# Reading a minibinder's interface with a rhodanese domain-containing protein

The target is a rhodanese domain-containing protein from Candidatus Nealsonbacteria, possibly one domain of the full protein. Its binding site spans strands and loops, where hydrophobic side chains lie beside a glycine-rich stretch and several acidic residues.

Target sequence: MKYGELTLGQIEAVVNKLGGMNGVNKLLSGELVGKEMENQRQTSMVIVDYSQTLAQMIKAGNYGWVNNDITQEHFPIAGSGKQEEEIVLFCFGKNISSGDAIAEMEKQGFRPARIEELLALGAAYPGLQKQFPIVALGSVWQDPVSSRLVPYLNWFSDERLLHLLWFEGGWGGDWRFAAVRK

The starting minibinder has 69 residues and meets this site with two helices and the loop between them.

Starting sequence: EDFEDEFSEEEIKALRVRLQSLQARYPSNDEKLLKAIKLFGEFLKSEQRSRRALEKFEEMLDEMEEEAE

Modelled complex:
């Protein structure tokens, strides 16, 4: 046995750091690489087509449920043509505020994604939001009766959701923050 | 005079802060969390803002806060 010097305790620690047998299986299949490769940001190439309205971008995502307050009036988008963008997903693995998340992303040279970038991601890669919730902190709507609201993608009850949550709320360790290099 | 205004903006702000605090303490797809967010939004936009509805919402938050501990 080539690695017979490993203890059961060391094996358990490795498996725990991978998130259990699911992580082990992902590693063995080549879907997940070692910790050094995990620190490279997961990236997804998308095309943001500014000839589309917000409503058209939402329709292209084929979501099962969409918050009706996600409108052009609340989340104006502006741009021109088709823009190819690399979307990076940040994960902090702990409870974090929006301010601290933005500060860390900016420290690394990224800005939080805007709603049109989140929508392009959801349309191109609908499976991502089934794995983890994804928030775009770059488009904020100040609801006069609620608070500041930001768009996010989630998976609930076998439906892909496009919804809103509070900027002032905290974000748990399972969240991904969509970002674009500045 | 108007039953729609029988509670203060301070009471509404306090409930919002409590619910925002729960956002990070629950899984993002937790059924109770999603329901609470929806009901609070409906309460804020409802012409039927009653003390009874407010009290029911407070009871839901009390339960969620206990479960989060």

All structures and binding outcomes here are computed by a model, not measured at the bench. Each mutant is compared with the parent, the best design up to that point.

## The binder's loop and flanking helices

What does N29->M do in the binder's loop, where the asparagine only grazes the target's N154, W155 and F156?

Prediction: The mutant is less likely to bind, by the model, and is dropped. It has no reliable docked position. Such light contacts do not explain the loss, though asparagine may help shape the loop.

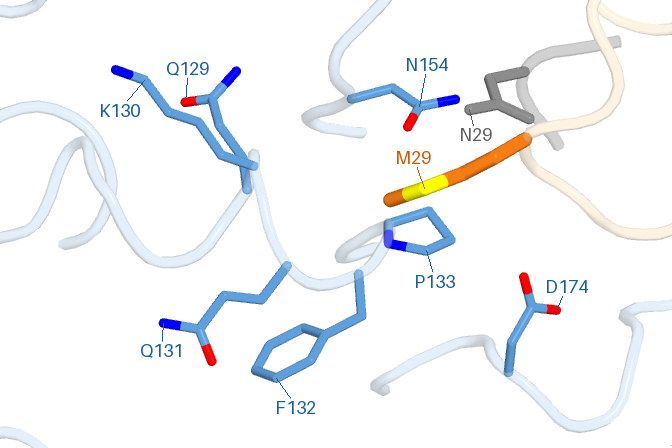
N29->M near the target's N154, P133 and D174, with the old side chain gray, the new one orange and target residues blue. Dashes in these pictures mark polar contacts in a single prediction; the text follows the consensus of the predictions, so the two can differ.

The binder's R16, in the first helix, rests on the target's W166, and its L44, in the second, on the target's V145 and S146. What follows from R16->I with L44->N?

Prediction: Weaker binding is predicted, so the parent stays. The model cannot place this mutant with confidence. A branched side chain may fit poorly against the tryptophan, or an amide against the valine, but the two effects cannot be separated.

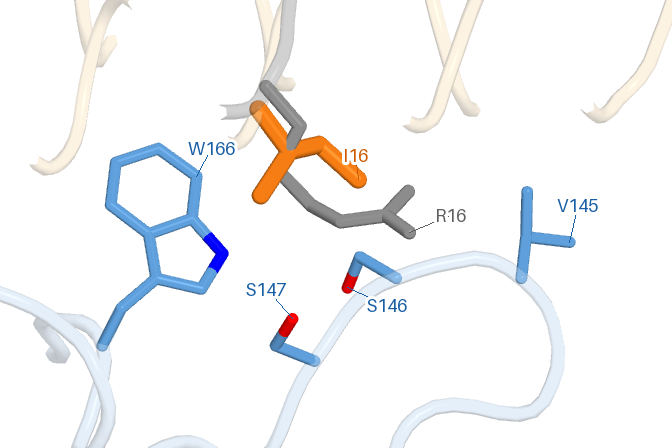
R16->I beside the target's V145, S146, S147 and W166.

Suppose R16->S comes with K45->D. The binder's R16 lies on the target's W166, while K45, in the second helix, forms a salt bridge with the target's D69. How does the pair fare?

Prediction: Binding is predicted to stay about the same, and neither change is kept. S16 still touches the target's W166, but D45 only brushes its N68. Elsewhere, the binder's I12 meets the target's V145, and its K13 and Q20 hydrogen-bond to the target's S147, perhaps offsetting the lost bridge.

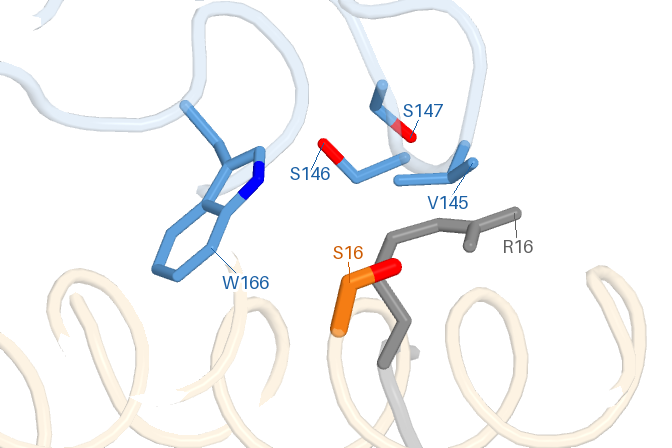
R16->S beside the target's V145, S146, S147 and W166.

The binder's loop residue S28 sits against the target's P133 and W175 and hydrogen-bonds to its N154 and D174. What if S28->N joins R16->K, which replaces the arginine on the target's W166?

Prediction: By the model, this mutant is less likely to bind, and it is set aside. No dependable complex emerges. Asparagine may crowd the serine's niche, although the lysine could also be responsible.

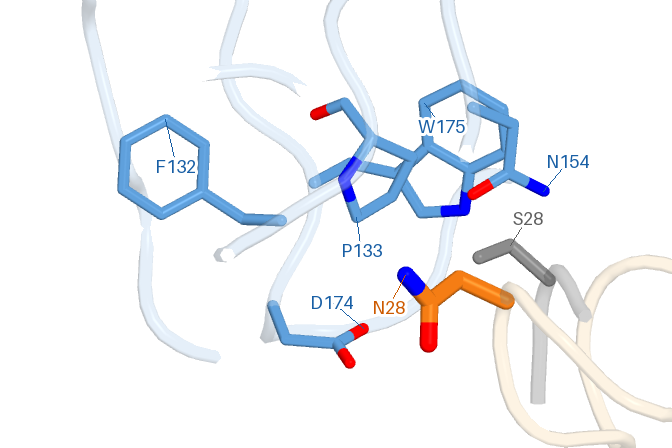
S28->N among the target's F132, P133, N154, D174 and W175.

How does K45->R affect a binder position that pairs with the target's D69?

Prediction: The mutant is about as likely to bind, by the model, so lysine stays. Arginine bridges to both D69 and D143 of the target, and the binder's Q23 gains a hydrogen bond to the backbone of the target's W166. Salt bridges here may add little because water competes for the charges.

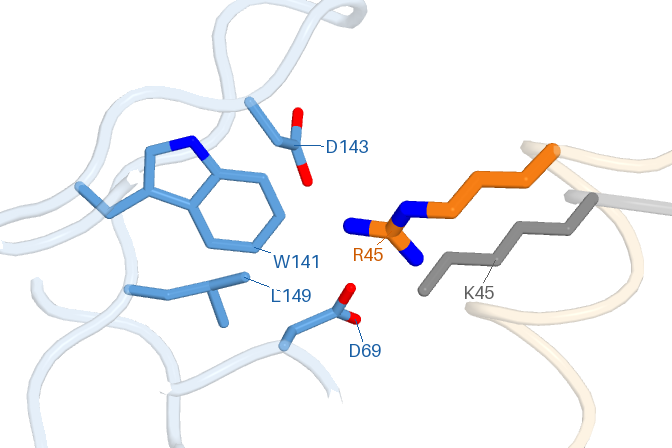
K45->R near the target's D69, W141, D143 and L149.

In the binder's second helix, I37 leans on the target's L165 and W166. What happens with I37->V, one carbon smaller?

Prediction: Predicted binding barely moves, and the parent is retained. Valine reaches the same partners, and the binder's Q23 again bonds to the backbone of the target's W166. Either branched hydrophobic side chain seems able to cover this patch.

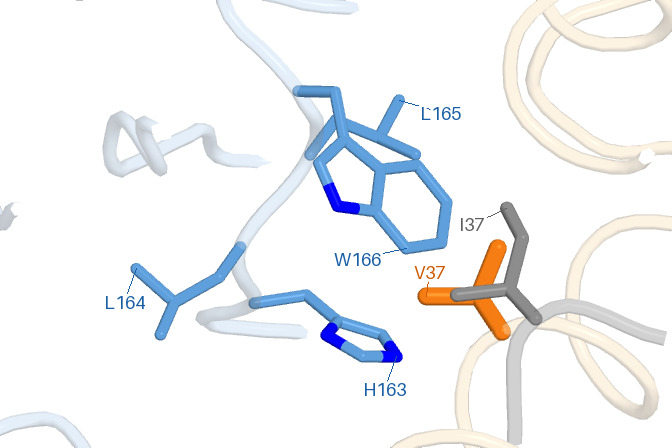
I37->V beside the target's H163, L164, L165 and W166.

## The binder's loop and second helix

The binder's S28 touches the target's P133 and W175 and bonds to its N154 and D174. What comes of removing the hydroxyl with S28->A?

Prediction: This mutant is predicted to bind far more tightly and becomes the parent. Alanine keeps the packing, while its backbone hydrogen-bonds to the target's N154 and D174. A methyl group probably suits the proline and tryptophan rings, and it avoids the cost of pulling a hydroxyl out of water.

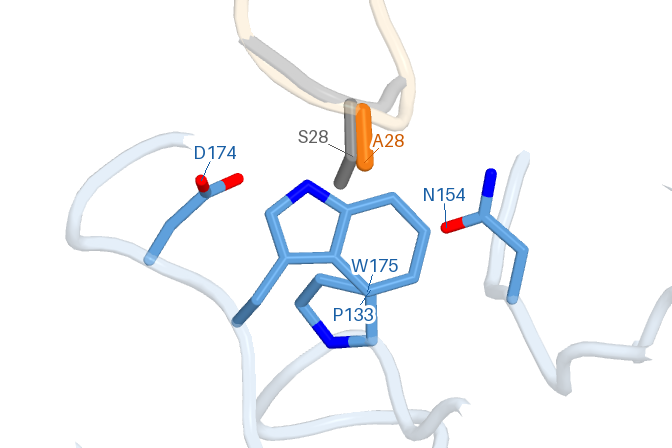
S28->A among the target's P133, N154, D174 and W175.

Next door, the binder's N29 lightly touches the target's N154, W155 and F156. What about N29->T?

Prediction: The model makes binding much less likely, and asparagine is kept. The mutant finds no convincing placement. Since both methionine and threonine lose here, asparagine may support a loop shape that neither favors, something its contacts cannot show.

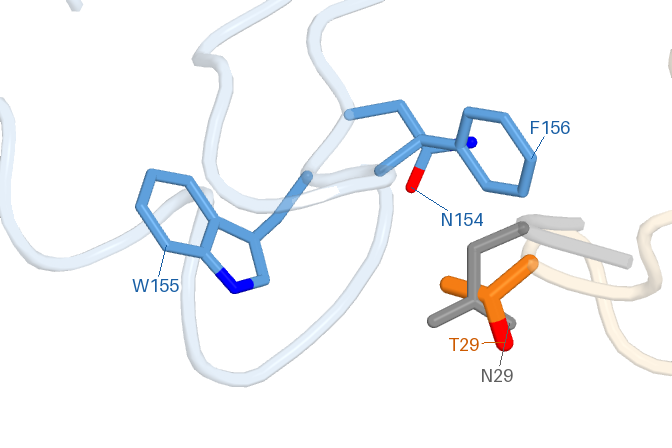
N29->T beside the target's N154, W155 and F156.

The binder's L33, in the second helix, has no consistent contact with the target. What does L33->F bring?

Prediction: Tighter binding is predicted, and the change is carried forward. F33 lies against the target's L165, and the binder's I37 regains contact with the target's W166. The larger ring probably covers hydrophobic surface that leucine cannot reach.

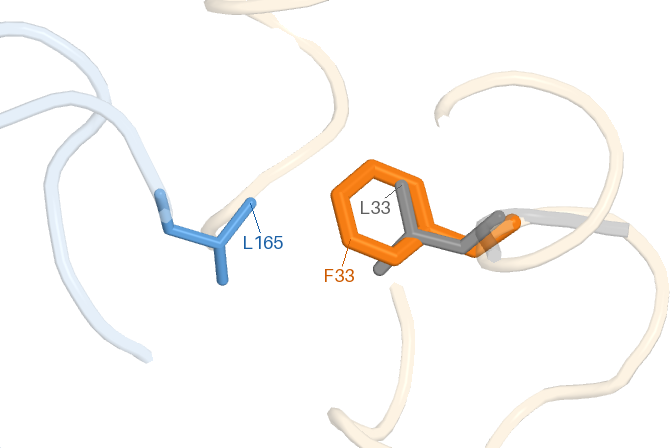
L33->F beside the target's L165.

Farther along that helix, the binder's G41 also lacks a regular partner on the target. How does G41->S compare?

Prediction: The model sees essentially the same chance of binding, so glycine remains. Serine makes no lasting contact either, which probably explains the indifference.

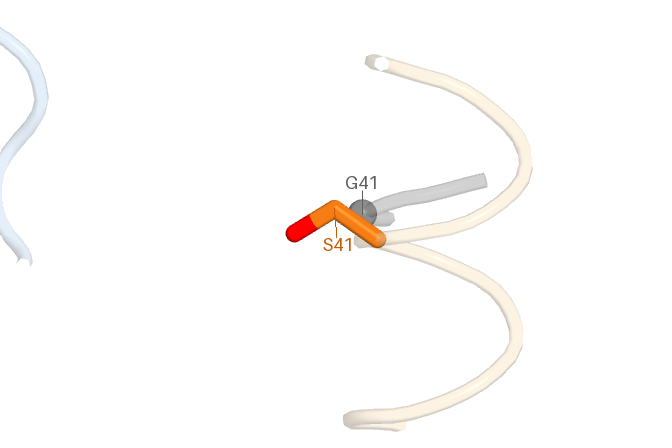
G41->S, with no target residue near enough to be drawn.

## Around the target's W166

In this parent, the binder's R16 contacts the target's S146, S147 and W166 and hydrogen-bonds to the backbone of its V145. The binder's I37 covers the target's L165 and W166. What results from R16->K with I37->N?

Prediction: The pair is predicted to bind far more weakly and is discarded. K16 still touches the target's S146 and W166 and now bonds to its S147, whereas N37 scarcely reaches L165 and W166. A polar amide on this hydrophobic patch is a plausible cause. However, R16->K appears in both this and an earlier weaker mutant and is never tested alone.

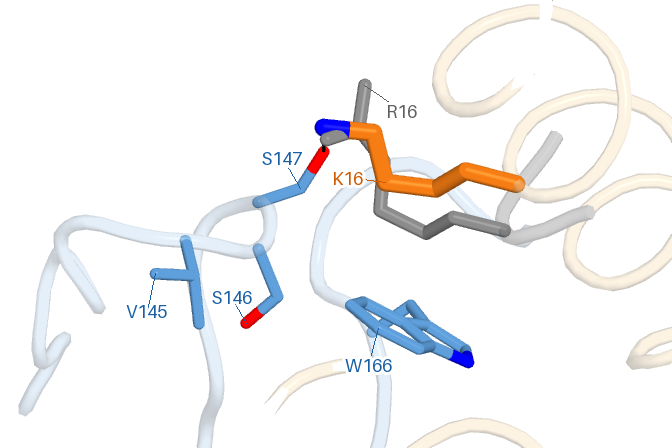
R16->K beside the target's V145, S146, S147 and W166.

The binder's A24, in the first helix, nestles against the target's G170 and W171. What is the effect of A24->S?

Prediction: The modelled affinity is roughly unchanged, and alanine stays. Serine keeps both contacts, and the binder's Q23 picks up packing against the target's W166. There seems to be room for a hydroxyl here, but no use for it.

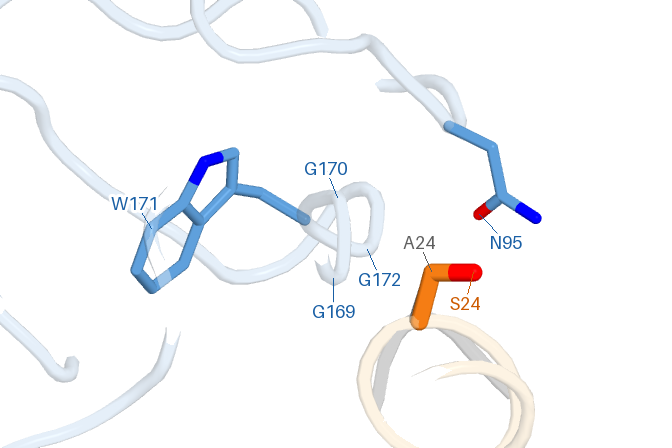
A24->S near the target's N95, G169, G170, W171 and G172.

Earlier in that helix, the binder's I12 just skims the target's V145. Where does I12->V leave the design?

Prediction: It is no more or less likely to bind, by the model, and the parent stands. Valine skims the same residue, so this position probably contributes little in either form.

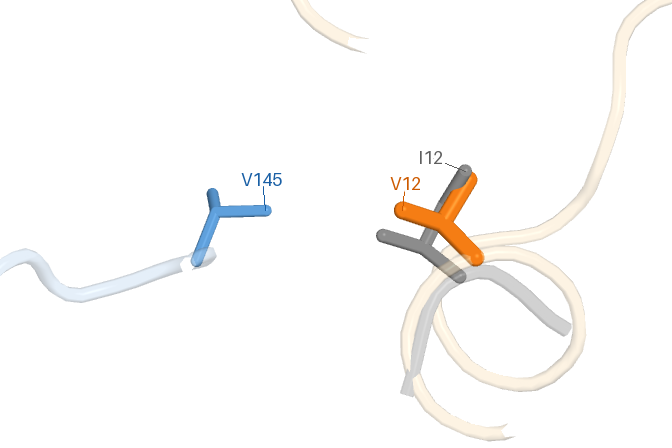
I12->V near the target's V145.

In the binder's second helix, F40 presses on the target's W166 and L44 on its V145. What do F40->Y and L44->A do together?

Prediction: The mutant is more likely to bind, by the model, and takes over as parent. Y40 keeps the contact with the target's W166, while A44 has no persistent partner. Tyrosine may suit a partly exposed spot, or alanine may let the helix settle closer. The contacts do not explain the gain, and neither change can be credited alone.

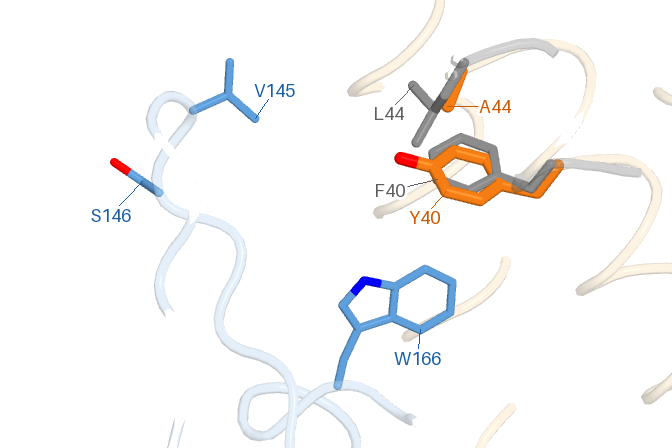
F40->Y and L44->A near the target's V145, S146 and W166.

## The target's glycine-rich loop and acidic residues

What if A24->R puts a long, charged side chain where the binder's alanine meets the target's G170 and W171?

Prediction: Binding is expected to be much the same, so the change is not adopted. Arginine touches the target's W171 and hydrogen-bonds to the backbone of its G169, which the binder's Q20 now also contacts. With alanine, serine and arginine all comparable, this position probably opens toward solvent.

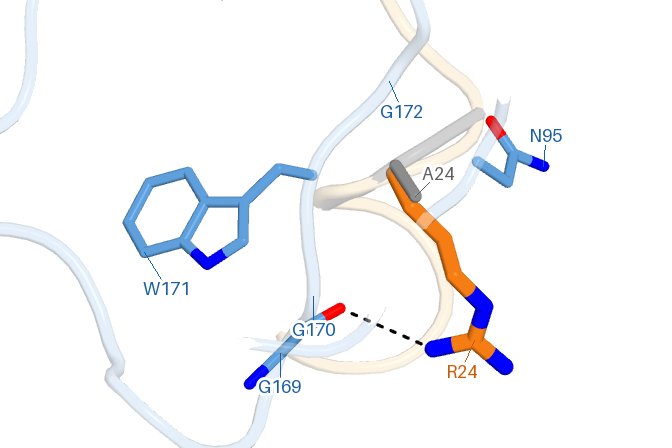
A24->R near the target's N95, G169, G170, W171 and G172.

The binder's Q23, in the first helix, lies against the target's L165 and G169 and hydrogen-bonds to the backbone of its W166 and G170. What does Q23->F make of that setting?

Prediction: Far weaker binding is predicted, and glutamine is retained. The model gives no trustworthy arrangement for the complex. A phenyl ring cannot replace the amide's hydrogen bonds, so it probably leaves target backbone groups unsatisfied, and it may also be too bulky.

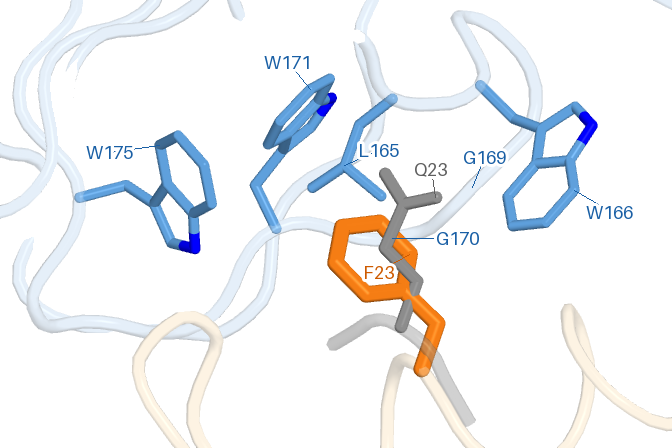
Q23->F among the target's L165, W166, G169, G170, W171 and W175.

One turn earlier, the binder's Q20 rests on the target's W166. How does Q20->D turn out?

Prediction: This mutant is much less likely to bind, by the model, and is rejected. Its position on the target is uncertain. Aspartate offers less surface to the tryptophan, and its charge may be repelled by the target's nearby E168.

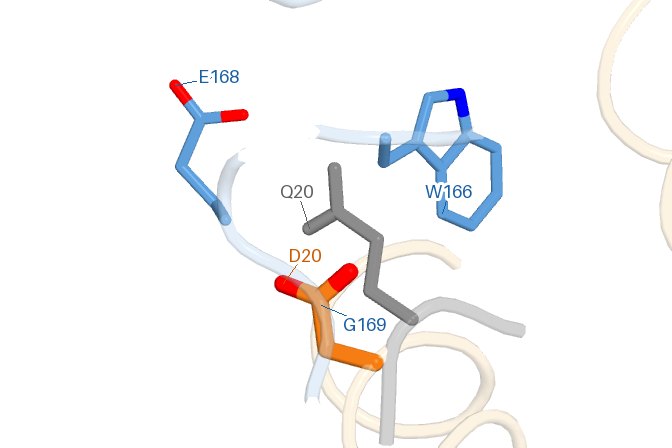
Q20->D beside the target's W166, E168 and G169.

The binder's D2, near its N-terminus, makes no regular target contact, while its K45 pairs with the target's D69. What happens with D2->G and K45->S?

Prediction: Predicted binding holds about level, and the parent is unchanged. Neither new residue keeps a contact with the target. Together with the aspartate and arginine variants at position 45, this suggests that the salt bridge matters little.

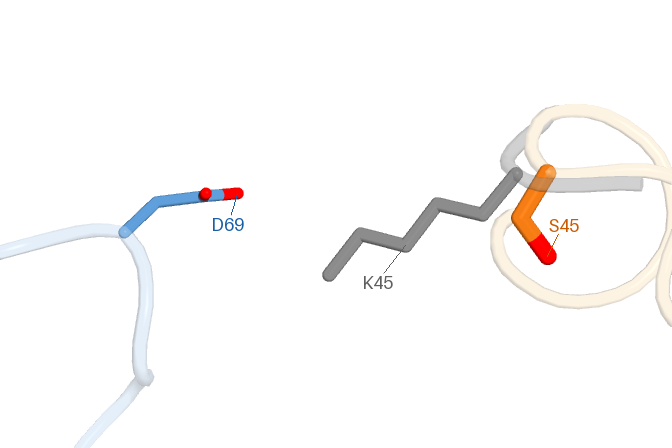
K45->S near the target's D69.

## The whole interface

The best design carries S28->A, L33->F, F40->Y and L44->A. It is predicted to bind far more tightly than the starting design, with a confidently modelled interface.

Final sequence: EDFEDEFSEEEIKALRVRLQSLQARYPANDEKFLKAIKLYGEFAKSEQRSRRALEKFEEMLDEMEEEAE

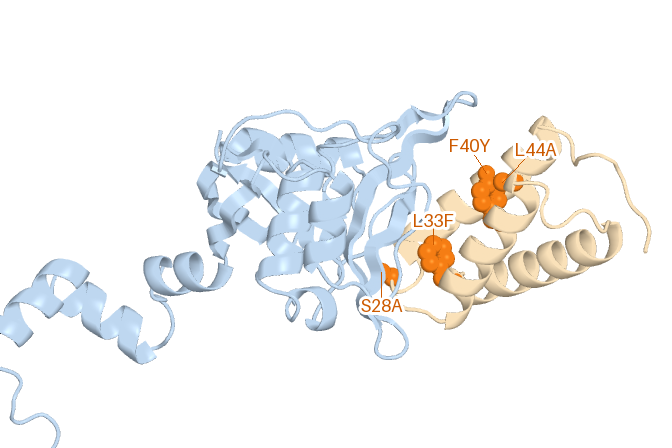
The final complex, with the target pale blue, the binder pale orange and side chains that differ from the start as orange spheres.

So what does this target want? The predictions favor hydrophobic cover for its L165 and W166. The binder supplies this with phenylalanine at 33, isoleucine or valine at 37 and an aromatic ring at 40, where tyrosine is favored in combination with alanine at 44. The binder's R16, L19 and Q20 also surround the target's W166. Its E31 and L34 lie on the target's F156, though they and L19 are untested.

The predictions also favor a close fit to the target's backbone and loops: glutamine at binder position 23 for its hydrogen bonds, alanine at 28 against the target's P133 and W175, and asparagine kept at 29. Binder positions 12, 24, 41 and 45 tolerate the changes tried, and an extra salt bridge brings no predicted gain.

The changes to avoid, by the model, are phenylalanine at 23, aspartate at 20, and methionine or threonine at 29. Asparagine at 28, 37 or 44 and lysine or isoleucine at 16 are also suspect, though each is seen only alongside another change.